A tyrosine on a helix of the target, with an arginine and a glutamate on another helical stretch nearby, marked the site for this nanobody. The target was a superoxide dismutase from Halanaerobiaceae, possibly just one domain of it. None of these binders was made or tested, so every structure and outcome here is a computed prediction.

The target sequence: MAVEPKIFNFDDVKGISENQLNQHYQLYLGYINSLENIMTTLSTEEQTNYEYRGLKEGETYSLDGIVLHELYFANLGQTNVNPARELIWLINRDFGNYRNWLNDFMRTARVARGWAVLAYDYRDESLHNIMQNAHNVGVVWHAWPLLVLDVYEHAYMIDFGINKERYLGVFKQNIDWSIVNKRFYSLSPINL

The starting nanobody: QVKLQESGGGLVQPGESLTLSCAVSVRNIDFAAMGWYRQAPGKQREMVASIIRHFLILYLDSVKGRFTVSRDNTKNTVKLQMNSLKPEDTAIYYCNAILLPGDEIYDYWGQGTQVTVSS

Structure prediction before any mutation:
Amino acid sequence: MAVEPKIFNFDDVKGISENQLNQHYQLYLGYINSLENIMTTLSTEEQTNYEYRGLKEGETYSLDGIVLHELYFANLGQTNVNPARELIWLINRDFGNYRNWLNDFMRTARVARGWAVLAYDYRDESLHNIMQNAHNVGVVWHAWPLLVLDVYEHAYMIDFGINKERYLGVFKQNIDWSIVNKRFYSLSPINL
Amino acid sequence: QVKLQESGGGLVQPGESLTLSCAVSVRNIDFAAMGWYRQAPGKQREMVASIIRHFLILYLDSVKGRFTVSRDNTKNTVKLQMNSLKPEDTAIYYCNAILLPGDEIYDYWGQGTQVTVSS
């Protein structure tokens, strides 16, 4: 099955260069290509169990790499949109206040090697800041992603070098709440 | 052309009940959220209750256990059953609906209905 790449407009992103964003987008296209190659190999060749394990690991790495990068690129932008009133209400319930949530989210991002994700967990009906150390490590199956932050070094090294903290500060100014609000209002319960 | 019209407000005694209803001028629209807000004189508008999609129900802490919000999606109506009313519940109550078409979020409000609980 061919995966069609999504197209993103970065005009509203401030403080992350066009070069950084374009090279990051090329890496995203690389996950699509990797997934297609893995699926072709799985369907047309025999594998030992050892080879099969490697392909299955690569499959989820590529699938989650595609999805997380799409979510990340979509929620970048300075749009002056405020978080939805109902989302703020949940943040206050689950974290005490907005500042506590943001501090916990940024702390999660500082210690993560891959991703920090604000998500709604359908099982406990609450918000969580989720740490992922790889595209396919730390995924919570009952959680719906609302805000996605890429903290792999490839996300910031061109513009920021080793200064992850400066990147995190710039990301805070580029949260496109219109996208996060859309994800929030698109919640749908999981039938288990 | 979406219009929201509240009904059911009025003057009541403490401990009495009211049911607010909100009618929508257009049928066959699936709102992402519907709910109720209130504003007392000199205070900011605050959320009273909201239903997001068809499952996530939020209540202001001071009304939990006394108020019940419900939604009929086939009629695009939302109701607020208000039991054990207190003078502190006196406010203008506004119906709110959120529509999520394509790439935009639309925020619709009714004109409001007065609820007065005598002291």
């Amino acid at each position: 099955m061919a995966v069609e790449p999504k197209i993103f407009n970065f005009d509203d992103v401030k403080g992350i260069s066009e070069n950084q964003l374009n090279q990051h987008y090329q890496l995203y296209l690389g996950y699509i290509n990797s997934l297609e190659n893995i699926m072709t190999t799985l369907s047309t060749e025999e594998q030992t169990n050892y080879e099969y394990r490697g392909l299955k690991e690569g499959e989820t790495y590529s699938l989650d790499g595609i999805v997380l990068h799409e979510l990340y690129f979509a929620n970048l932008g300075q749009t002056n949109v405020n978080p939805a009133r109902e989302l703020i209400w949940l943040i206050n319930r689950d974290f005490g206040n907005y500042r506590n949530w943001l501090n916990d989210f940024m702390r999660t991002a500082r210690v993560a090697r891959g991703w920090a994700v604000l998500a709604y967990d359908y099982r406990d009906e609450s918000l969580h800041n989720i740490m992922q150390n790889a595209h396919n490590v730390g995924v919570v199956w009952h959680a719906w992603p609302l805000l996605v932050l890429d903290v792999y070094e490839h996300a910031y090294m061109i513009d920021f070098g080793i200064n992850k903290e400066r990147y995190l500060g710039v990301f805070k100014q580029n949260i496109d709440w219109s996208i996060v609000n859309k994800r929030f209002y698109s919640l749908s319960p999981i039938n288990l | 052309q979406v219009k929201l019209q509240e009904s059911g407000g009025g003057l009541v005694q403490p401990g009495e009940s009211l049911t607010l209803s909100c009618a929508v001028s257009v049928r066959n629209i699936d709102f992402a959220a519907m709910g109720w807000y209130r504003q007392a004189p000199g205070k900011q508008r605050e959320m009273v209750a909201s239903i997001i999609r068809h499952f996530l129900i939020l209540y202001l802490d001071s009304v939990k256990g006394r108020f019940t919000v419900s939604r009929d999606n086939t009629k695009n109506t939302v109701k607020l059953q208000m039991n054990s009313l207190k003078p502190e519940d006196t406010a203008i109550y506004y119906c709110n609906a959120i529509l999520l078409p394509g790439d935009e979020i639309y925020d619709y409000w009714g004109q409001g209905t007065q609820v007065t609980v005598s002291s």

Numbering runs sequentially along each chain, without an antibody scheme. At the start, all three of the nanobody's CDR loops touched the target's Tyr185, while its framework and CDR3 met the target's Arg85. Each round altered the best design so far, which we will call the baseline.

## Round 1: Position 52

We began with I52V in CDR2, which appeared neutral for predicted binding. Isoleucine had rested against the target's Glu86, Phe184 and Tyr185, and valine, one carbon smaller, reached only the first two. Meanwhile, the hydrogen bond to Glu86 passed from the binder's Tyr37 to its Ser50. A slightly smaller hydrophobic group seemed tolerable, but Ile52 stayed.

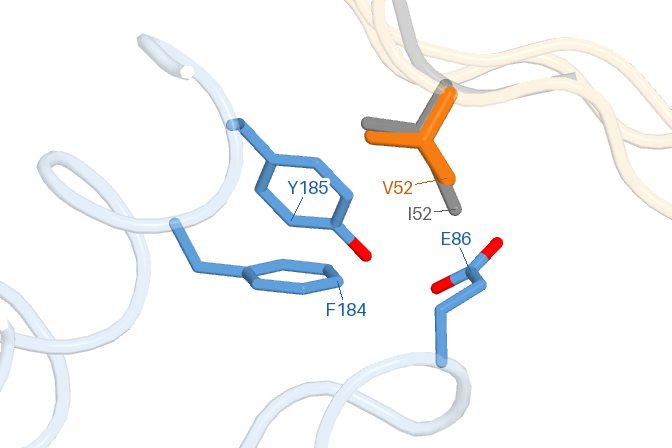
I52V beside the target's Glu86, Phe184 and Tyr185, with the old side chain gray, the new one orange and target residues blue. In every panel, a dashed line is a polar contact in that particular model; the text goes by what most predictions agree on, which may be fewer bonds.

## Round 2: Position 107

With D107E in place in CDR3, predicted binding stayed level. Both acids formed a salt bridge with the target's Arg85, although the binder's Asn96 lost its hydrogen bond to that arginine. The extra length apparently mattered little, and the baseline kept aspartate.

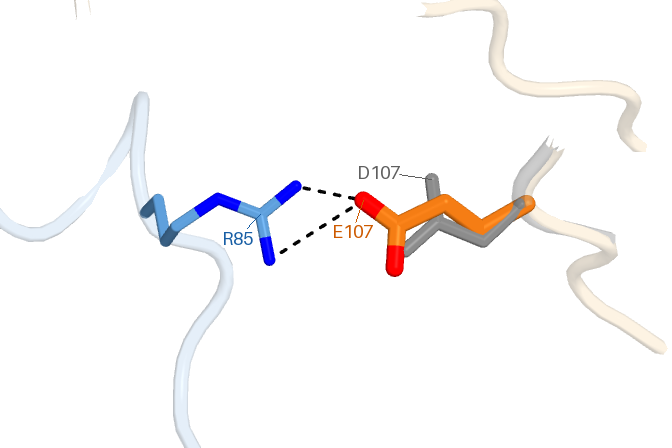
D107E with the target's Arg85.

## Round 3: Positions 28, 32, 33 and 103

The next variant combined N28T, A32P and A33S in CDR1 with D103N in CDR3, and the computed verdict was stabilizing for binding. Position 28 made no lasting contact either way. Pro32 and Ser33 lay against the target's Tyr185 as the alanines had, but the serine hydroxyl added a hydrogen bond to the target's Glu86. The binder's Ser50 also replaced Tyr37 as a partner for that glutamate. At 103, a salt bridge to the target's Lys182 became a hydrogen bond.

Better pairing of Glu86 may have helped, though no single substitution could take the credit. All four entered the baseline.

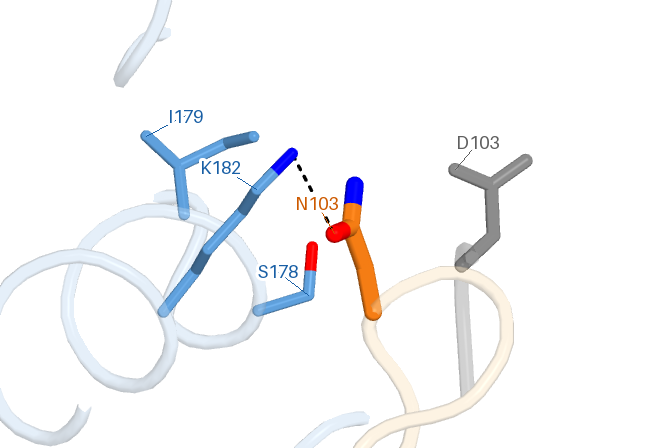
D103N near the target's Ser178, Ile179 and Lys182, with the old binder laid onto the new pose.

## Round 4: Position 59

So, Y59L in CDR2 versus the baseline: the variant was predicted to bind tighter. Tyrosine and leucine both only grazed the target's Trp89, and the one addition was a contact between the binder's Met47 and the target's Glu86. The contacts offered little explanation, but Leu59 was carried forward.

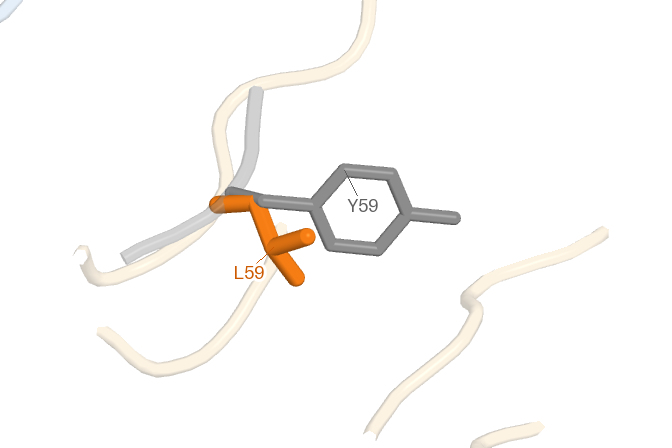
Y59L, with no target residue close enough to be drawn.

## Round 5: Positions 33, 58, 59 and 103

The variant carrying S33H, L58W, L59F and N103L was predicted to associate far less readily than the baseline. In CDR2, tryptophan at 58 reached the target's Tyr120 and Phe184 but left Glu86, while Phe59 remained peripheral. Leu103 settled against the target's Ser178, Ile179 and Lys182.

Against those additions, the binder's positions 33 and 50 both lost their hydrogen bonds to Glu86, though Tyr37 regained one. Disturbing that polar arrangement may have outweighed the new packing, but the effects could not be separated. The baseline stood.

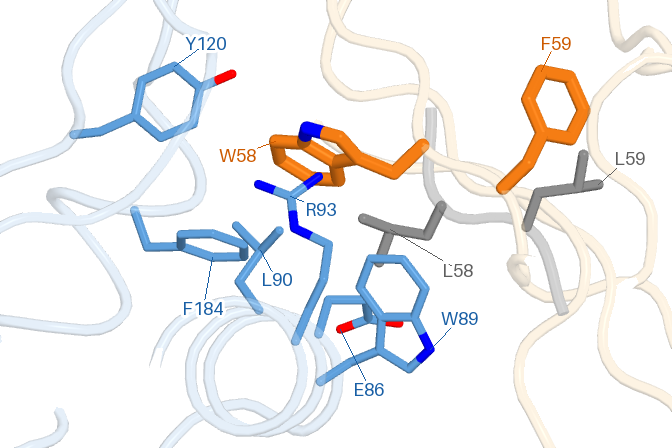
L58W and L59F with target residues including Glu86, Trp89, Leu90, Tyr120 and Phe184.

## Round 6: Position 107

D107G appeared to compromise predicted binding. Glycine had no side chain to pair with the target's Arg85, so the salt bridge vanished, and the binder's Tyr37 lost its hydrogen bond to Arg85 too. Since glutamate had been tolerated, the missing negative charge was the likely cause. Asp107 stayed.

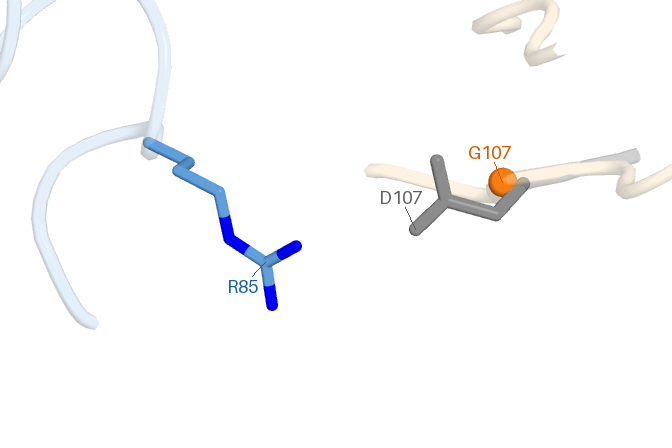
D107G beside the target's Arg85.

## Round 7: Position 107

With D107K in place, predicted binding fell. Lysine put a positive charge close to the target's Arg85, where the salt bridge had been, and the hydrogen bond from the binder's Tyr37 was again lost. Together, the substitutions here suggested that Arg85 needed an acidic partner, and aspartate was retained.

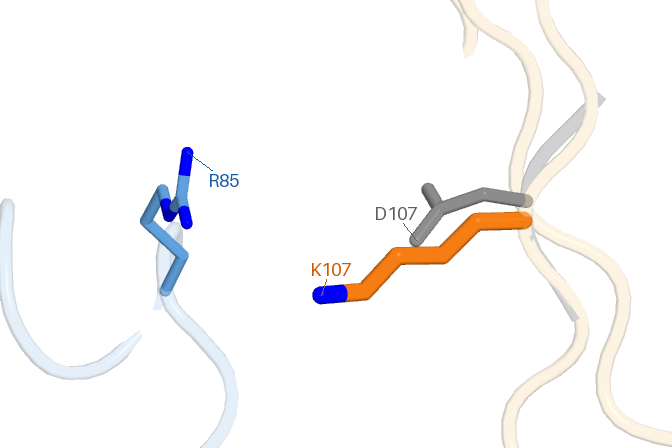
D107K and the target's Arg85.

## Round 8: Position 58

The change here was L58Y, and the computed verdict was destabilizing for binding. Leucine had nestled among the target's Glu86, Trp89 and Leu90, whereas tyrosine kept only Trp89. A long, flat ring probably fitted this helical surface less well than a compact branched chain. Leu58 remained.

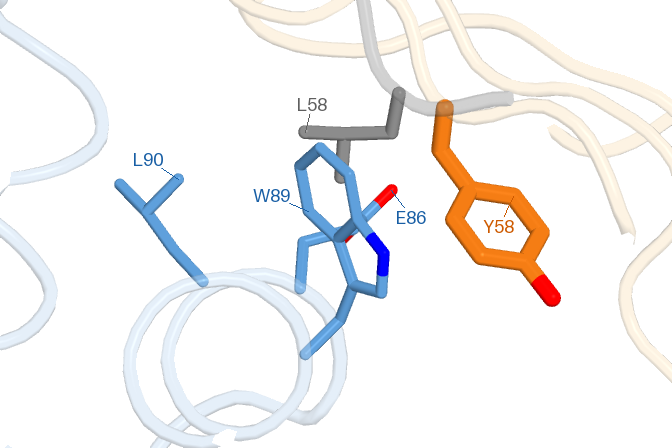
L58Y with the target's Glu86, Trp89 and Leu90.

## Round 9: Positions 56, 58, 96 and 98

So, L56R, L58M, N96D and I98L together versus the baseline: the variant was predicted to bind far more weakly. It could not be placed reliably on the target, so we can describe only what was there before.

In CDR2, Leu56 had touched the target's Tyr120 and Phe184, and Leu58 the patch around Trp89. In CDR3, Asn96 had hydrogen-bonded to the target's Arg85, and Ile98 had leaned on Tyr185. Putting a charge at hydrophobic position 56 was one plausible problem among several. None of the substitutions was kept.

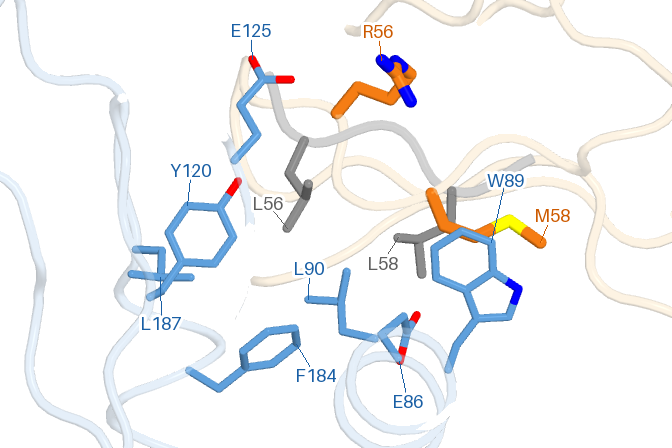
L58M and L56R with target residues including Trp89, Leu90, Tyr120 and Phe184.

## Round 10: Position 105

The I105Y variant, altered in CDR3, was expected to associate less readily than the baseline. Isoleucine had sat against the target's Ala84 and Asn181, while tyrosine merely brushed Ala84, Arg85 and Tyr185. The larger side chain made looser contact, perhaps because its ring could not tuck into the same space. Ile105 stayed.

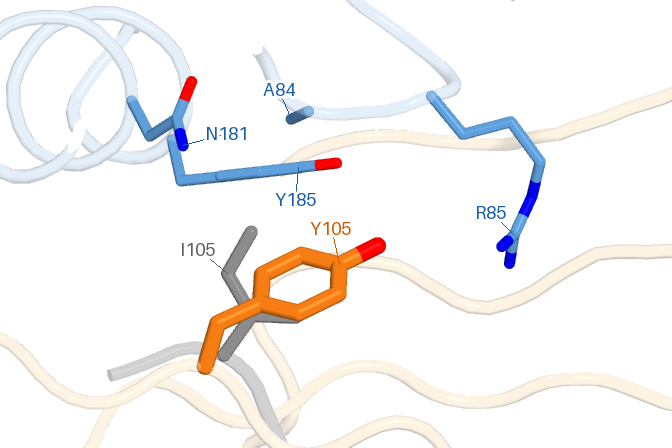
I105Y near the target's Ala84, Arg85, Asn181 and Tyr185.

## Round 11: Position 58

L58F appeared to compromise predicted binding severely. Phenylalanine kept leucine's contacts with the target's Glu86, Trp89 and Leu90, so the local picture did not explain the loss. Farther along CDR2, however, Arg53 stopped packing against the target's Tyr185 and Leu187, hinting that the ring had shifted the loop. Both aromatics tried alone here had now fared worse than leucine, which was kept.

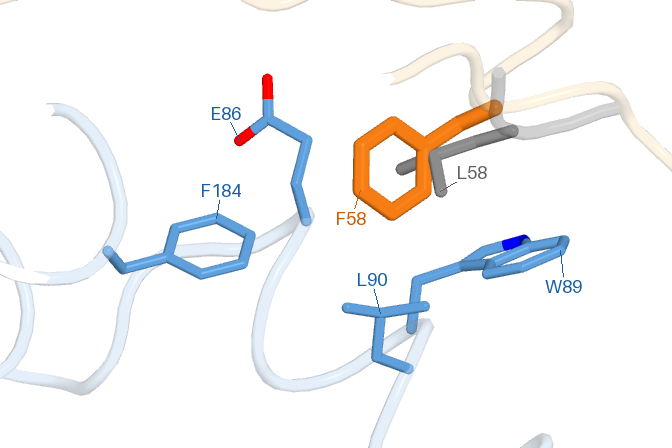
L58F among the target's Glu86, Trp89, Leu90 and Phe184.

## Round 12: Positions 53, 55, 59 and 101

With R53G, F55W, L59Y and P101E in place, predicted binding fell. Arg53 had lain along the target's Tyr185 and Leu187 and hydrogen-bonded to the Leu187 backbone, but glycine scarcely reached the target. Trp55 kept phenylalanine's contacts, added the target's Tyr120 and made its own bond to that backbone. Position 101 in CDR3 had no stable contact either way.

Losing the arginine may have hurt, but L59Y also undid an earlier gain, so the cause remained open. The baseline was unchanged.

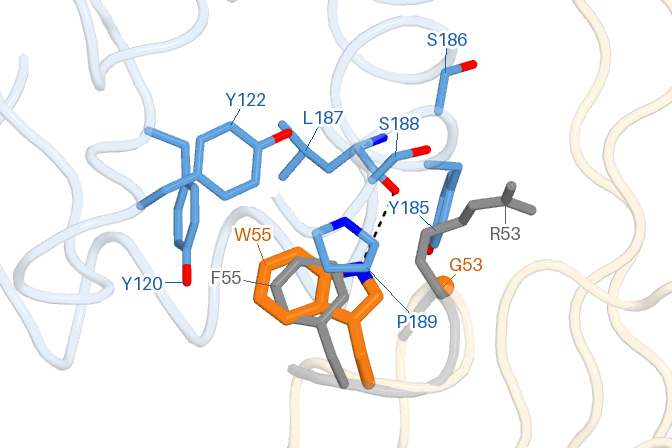
F55W and R53G with target residues including Tyr120, Tyr122, Tyr185, Leu187 and Pro189.

## Round 13: Position 100

For L100V in CDR3, the computed verdict was stabilizing for binding. Leucine had touched the target's Lys182 and Tyr185, and valine touched only Tyr185. That loss of contact did not explain the gain, although a shorter, beta-branched side chain may have suited the loop's shape. Val100 joined the baseline.

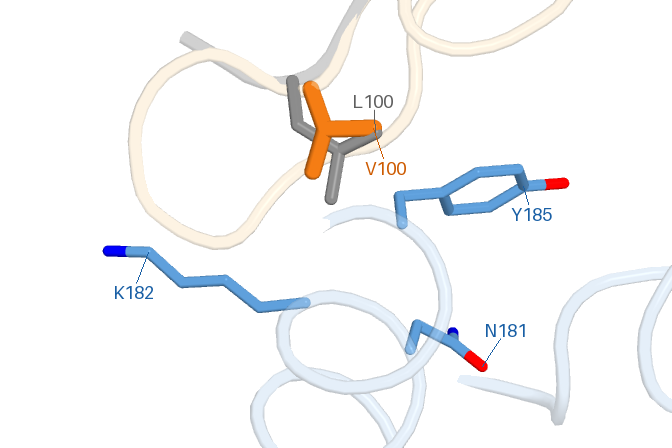
L100V beside the target's Asn181, Lys182 and Tyr185.

## Round 14: Position 105

So, I105S versus the baseline: the variant was predicted to bind more weakly. In this baseline, isoleucine bridged the target's Ala84, Asn181 and Tyr185, while small, polar serine only skimmed Tyr185. With tyrosine also unfavorable, the position seemed to call for a medium-sized aliphatic group, and Ile105 remained.

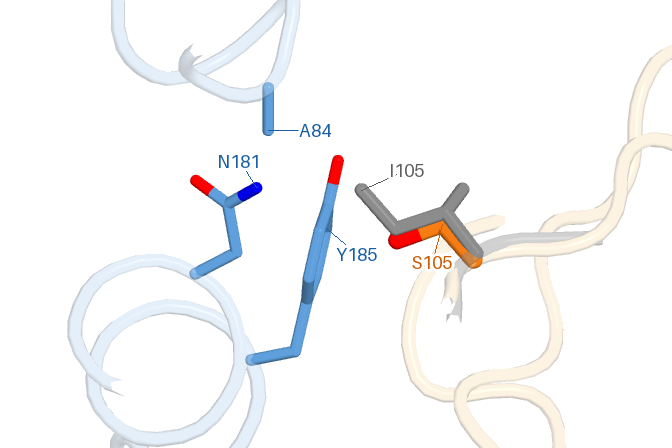
I105S with the target's Ala84, Asn181 and Tyr185.

## Round 15: Position 103

The N103G variant was expected to associate about as readily as the baseline. By now, asparagine only grazed the target's Ser178, Ile179 and Lys182. Glycine made a backbone hydrogen bond to the target's Asn181, while the binder's Ile98 lost touch with Tyr185. The side chain seemed dispensable, but without a gain Asn103 stayed.

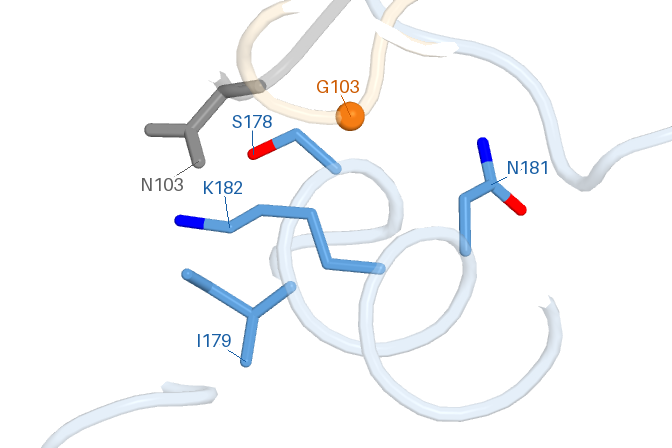
N103G near the target's Ser178, Ile179, Asn181 and Lys182.

## Round 16: Position 28

T28S appeared neutral for predicted binding. Neither residue held a contact with the target, so removing a methyl group from this part of CDR1 presumably left the interface alone. Thr28 was retained.

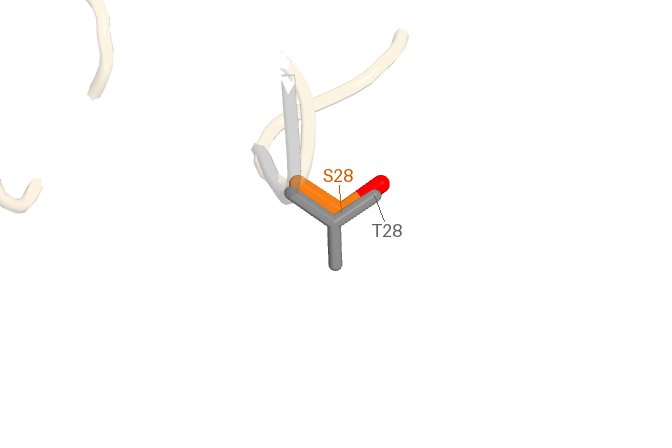
T28S, with no target residue near enough to be drawn.

## Round 17: Positions 33, 53, 100 and 103

With S33A, R53Q, V100L and N103G in place, predicted binding fell sharply. Alanine could not hydrogen-bond to the target's Glu86, and the bond from the binder's Ser50 went too. Gln53 kept arginine's packing and its bond to the target's Tyr185 backbone, but lost those to the Leu187 backbone and Ser188.

V100L reversed an earlier gain, whereas N103G had been neutral alone. The lost hydrogen bonds probably contributed, though their share was unknown. The baseline stood.

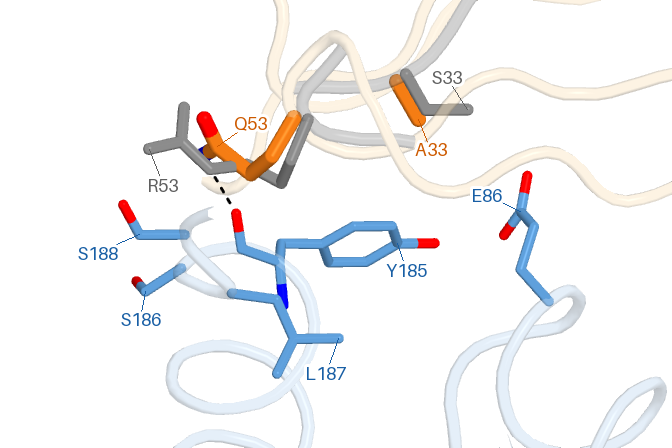
R53Q and S33A with the target's Glu86, Tyr185, Ser186, Leu187 and Ser188.

## Round 18: Position 52

For I52D, the computed verdict was strongly destabilizing for binding. Aspartate gave up isoleucine's contacts with the target's Glu86, Phe184 and Tyr185 and only brushed Leu187. Next door, the binder's Arg53 lost much of its hold, while His54 moved against the target's Ser188 and Pro189. Valine had been tolerated, so the likely problem was a negative charge beside aromatic rings and another acid. Ile52 stayed.

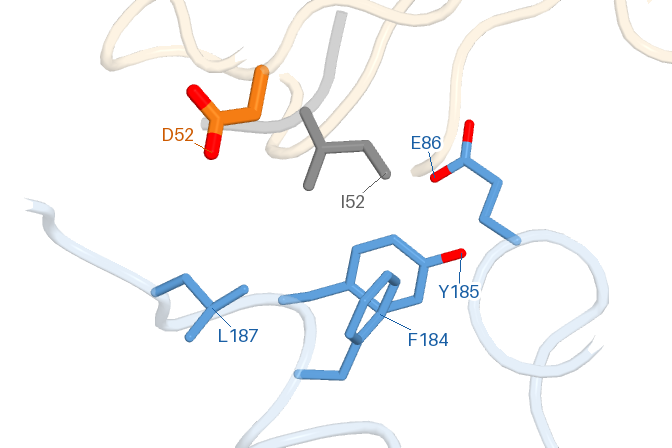
I52D with the target's Glu86, Phe184, Tyr185 and Leu187.

## What the predictions favored

The best design was the baseline from round 13, carrying N28T, A32P, A33S, Y59L, L100V and D103N. It was predicted to bind far better than the start, with a confidently modelled interface.

Its sequence: QVKLQESGGGLVQPGESLTLSCAVSVRTIDFPSMGWYRQAPGKQREMVASIIRHFLILLLDSVKGRFTVSRDNTKNTVKLQMNSLKPEDTAIYYCNAILVPGNEIYDYWGQGTQVTVSS

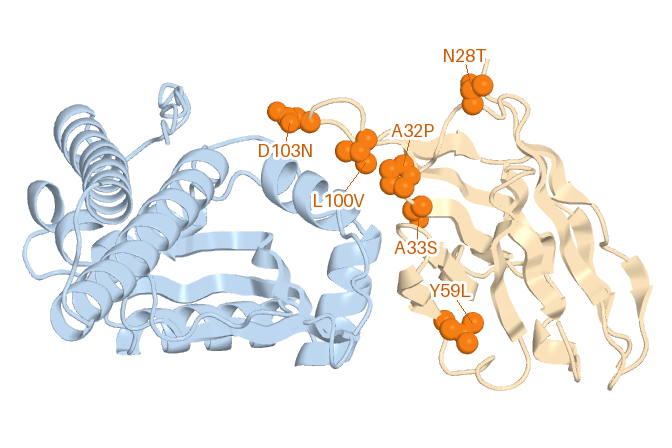
The whole final complex, with the target pale blue, the binder pale orange and side chains that differ from the start as orange spheres.

The predictions favored surrounding the target's Tyr185 with compact hydrophobic groups, supplied by the binder's Pro32, Ile52, Ile98, Val100 and Ile105. The target's Arg85 wanted an acid at binder position 107, supported by Tyr37 and Asn96, and its Glu86 was paired with the hydroxyls of Ser33 and Ser50.

In CDR2, leucine at 58 suited the target's Trp89 and Leu90, and leucine was preferred to tyrosine at 59. The binder's Arg53 hydrogen-bonded along the target's Tyr185 to Ser188, while Phe55 and Leu56 covered the surface around Tyr120, though none of these three was changed alone. Positions 28 and 103 had some freedom.

The predictions argued against an acid at binder position 52, aromatic rings at 58, tyrosine or serine at 105, and removing or reversing the charge at 107. Overall, they favored close-fitting aliphatic side chains over added bulk, with polar partners kept for the target's Arg85 and Glu86.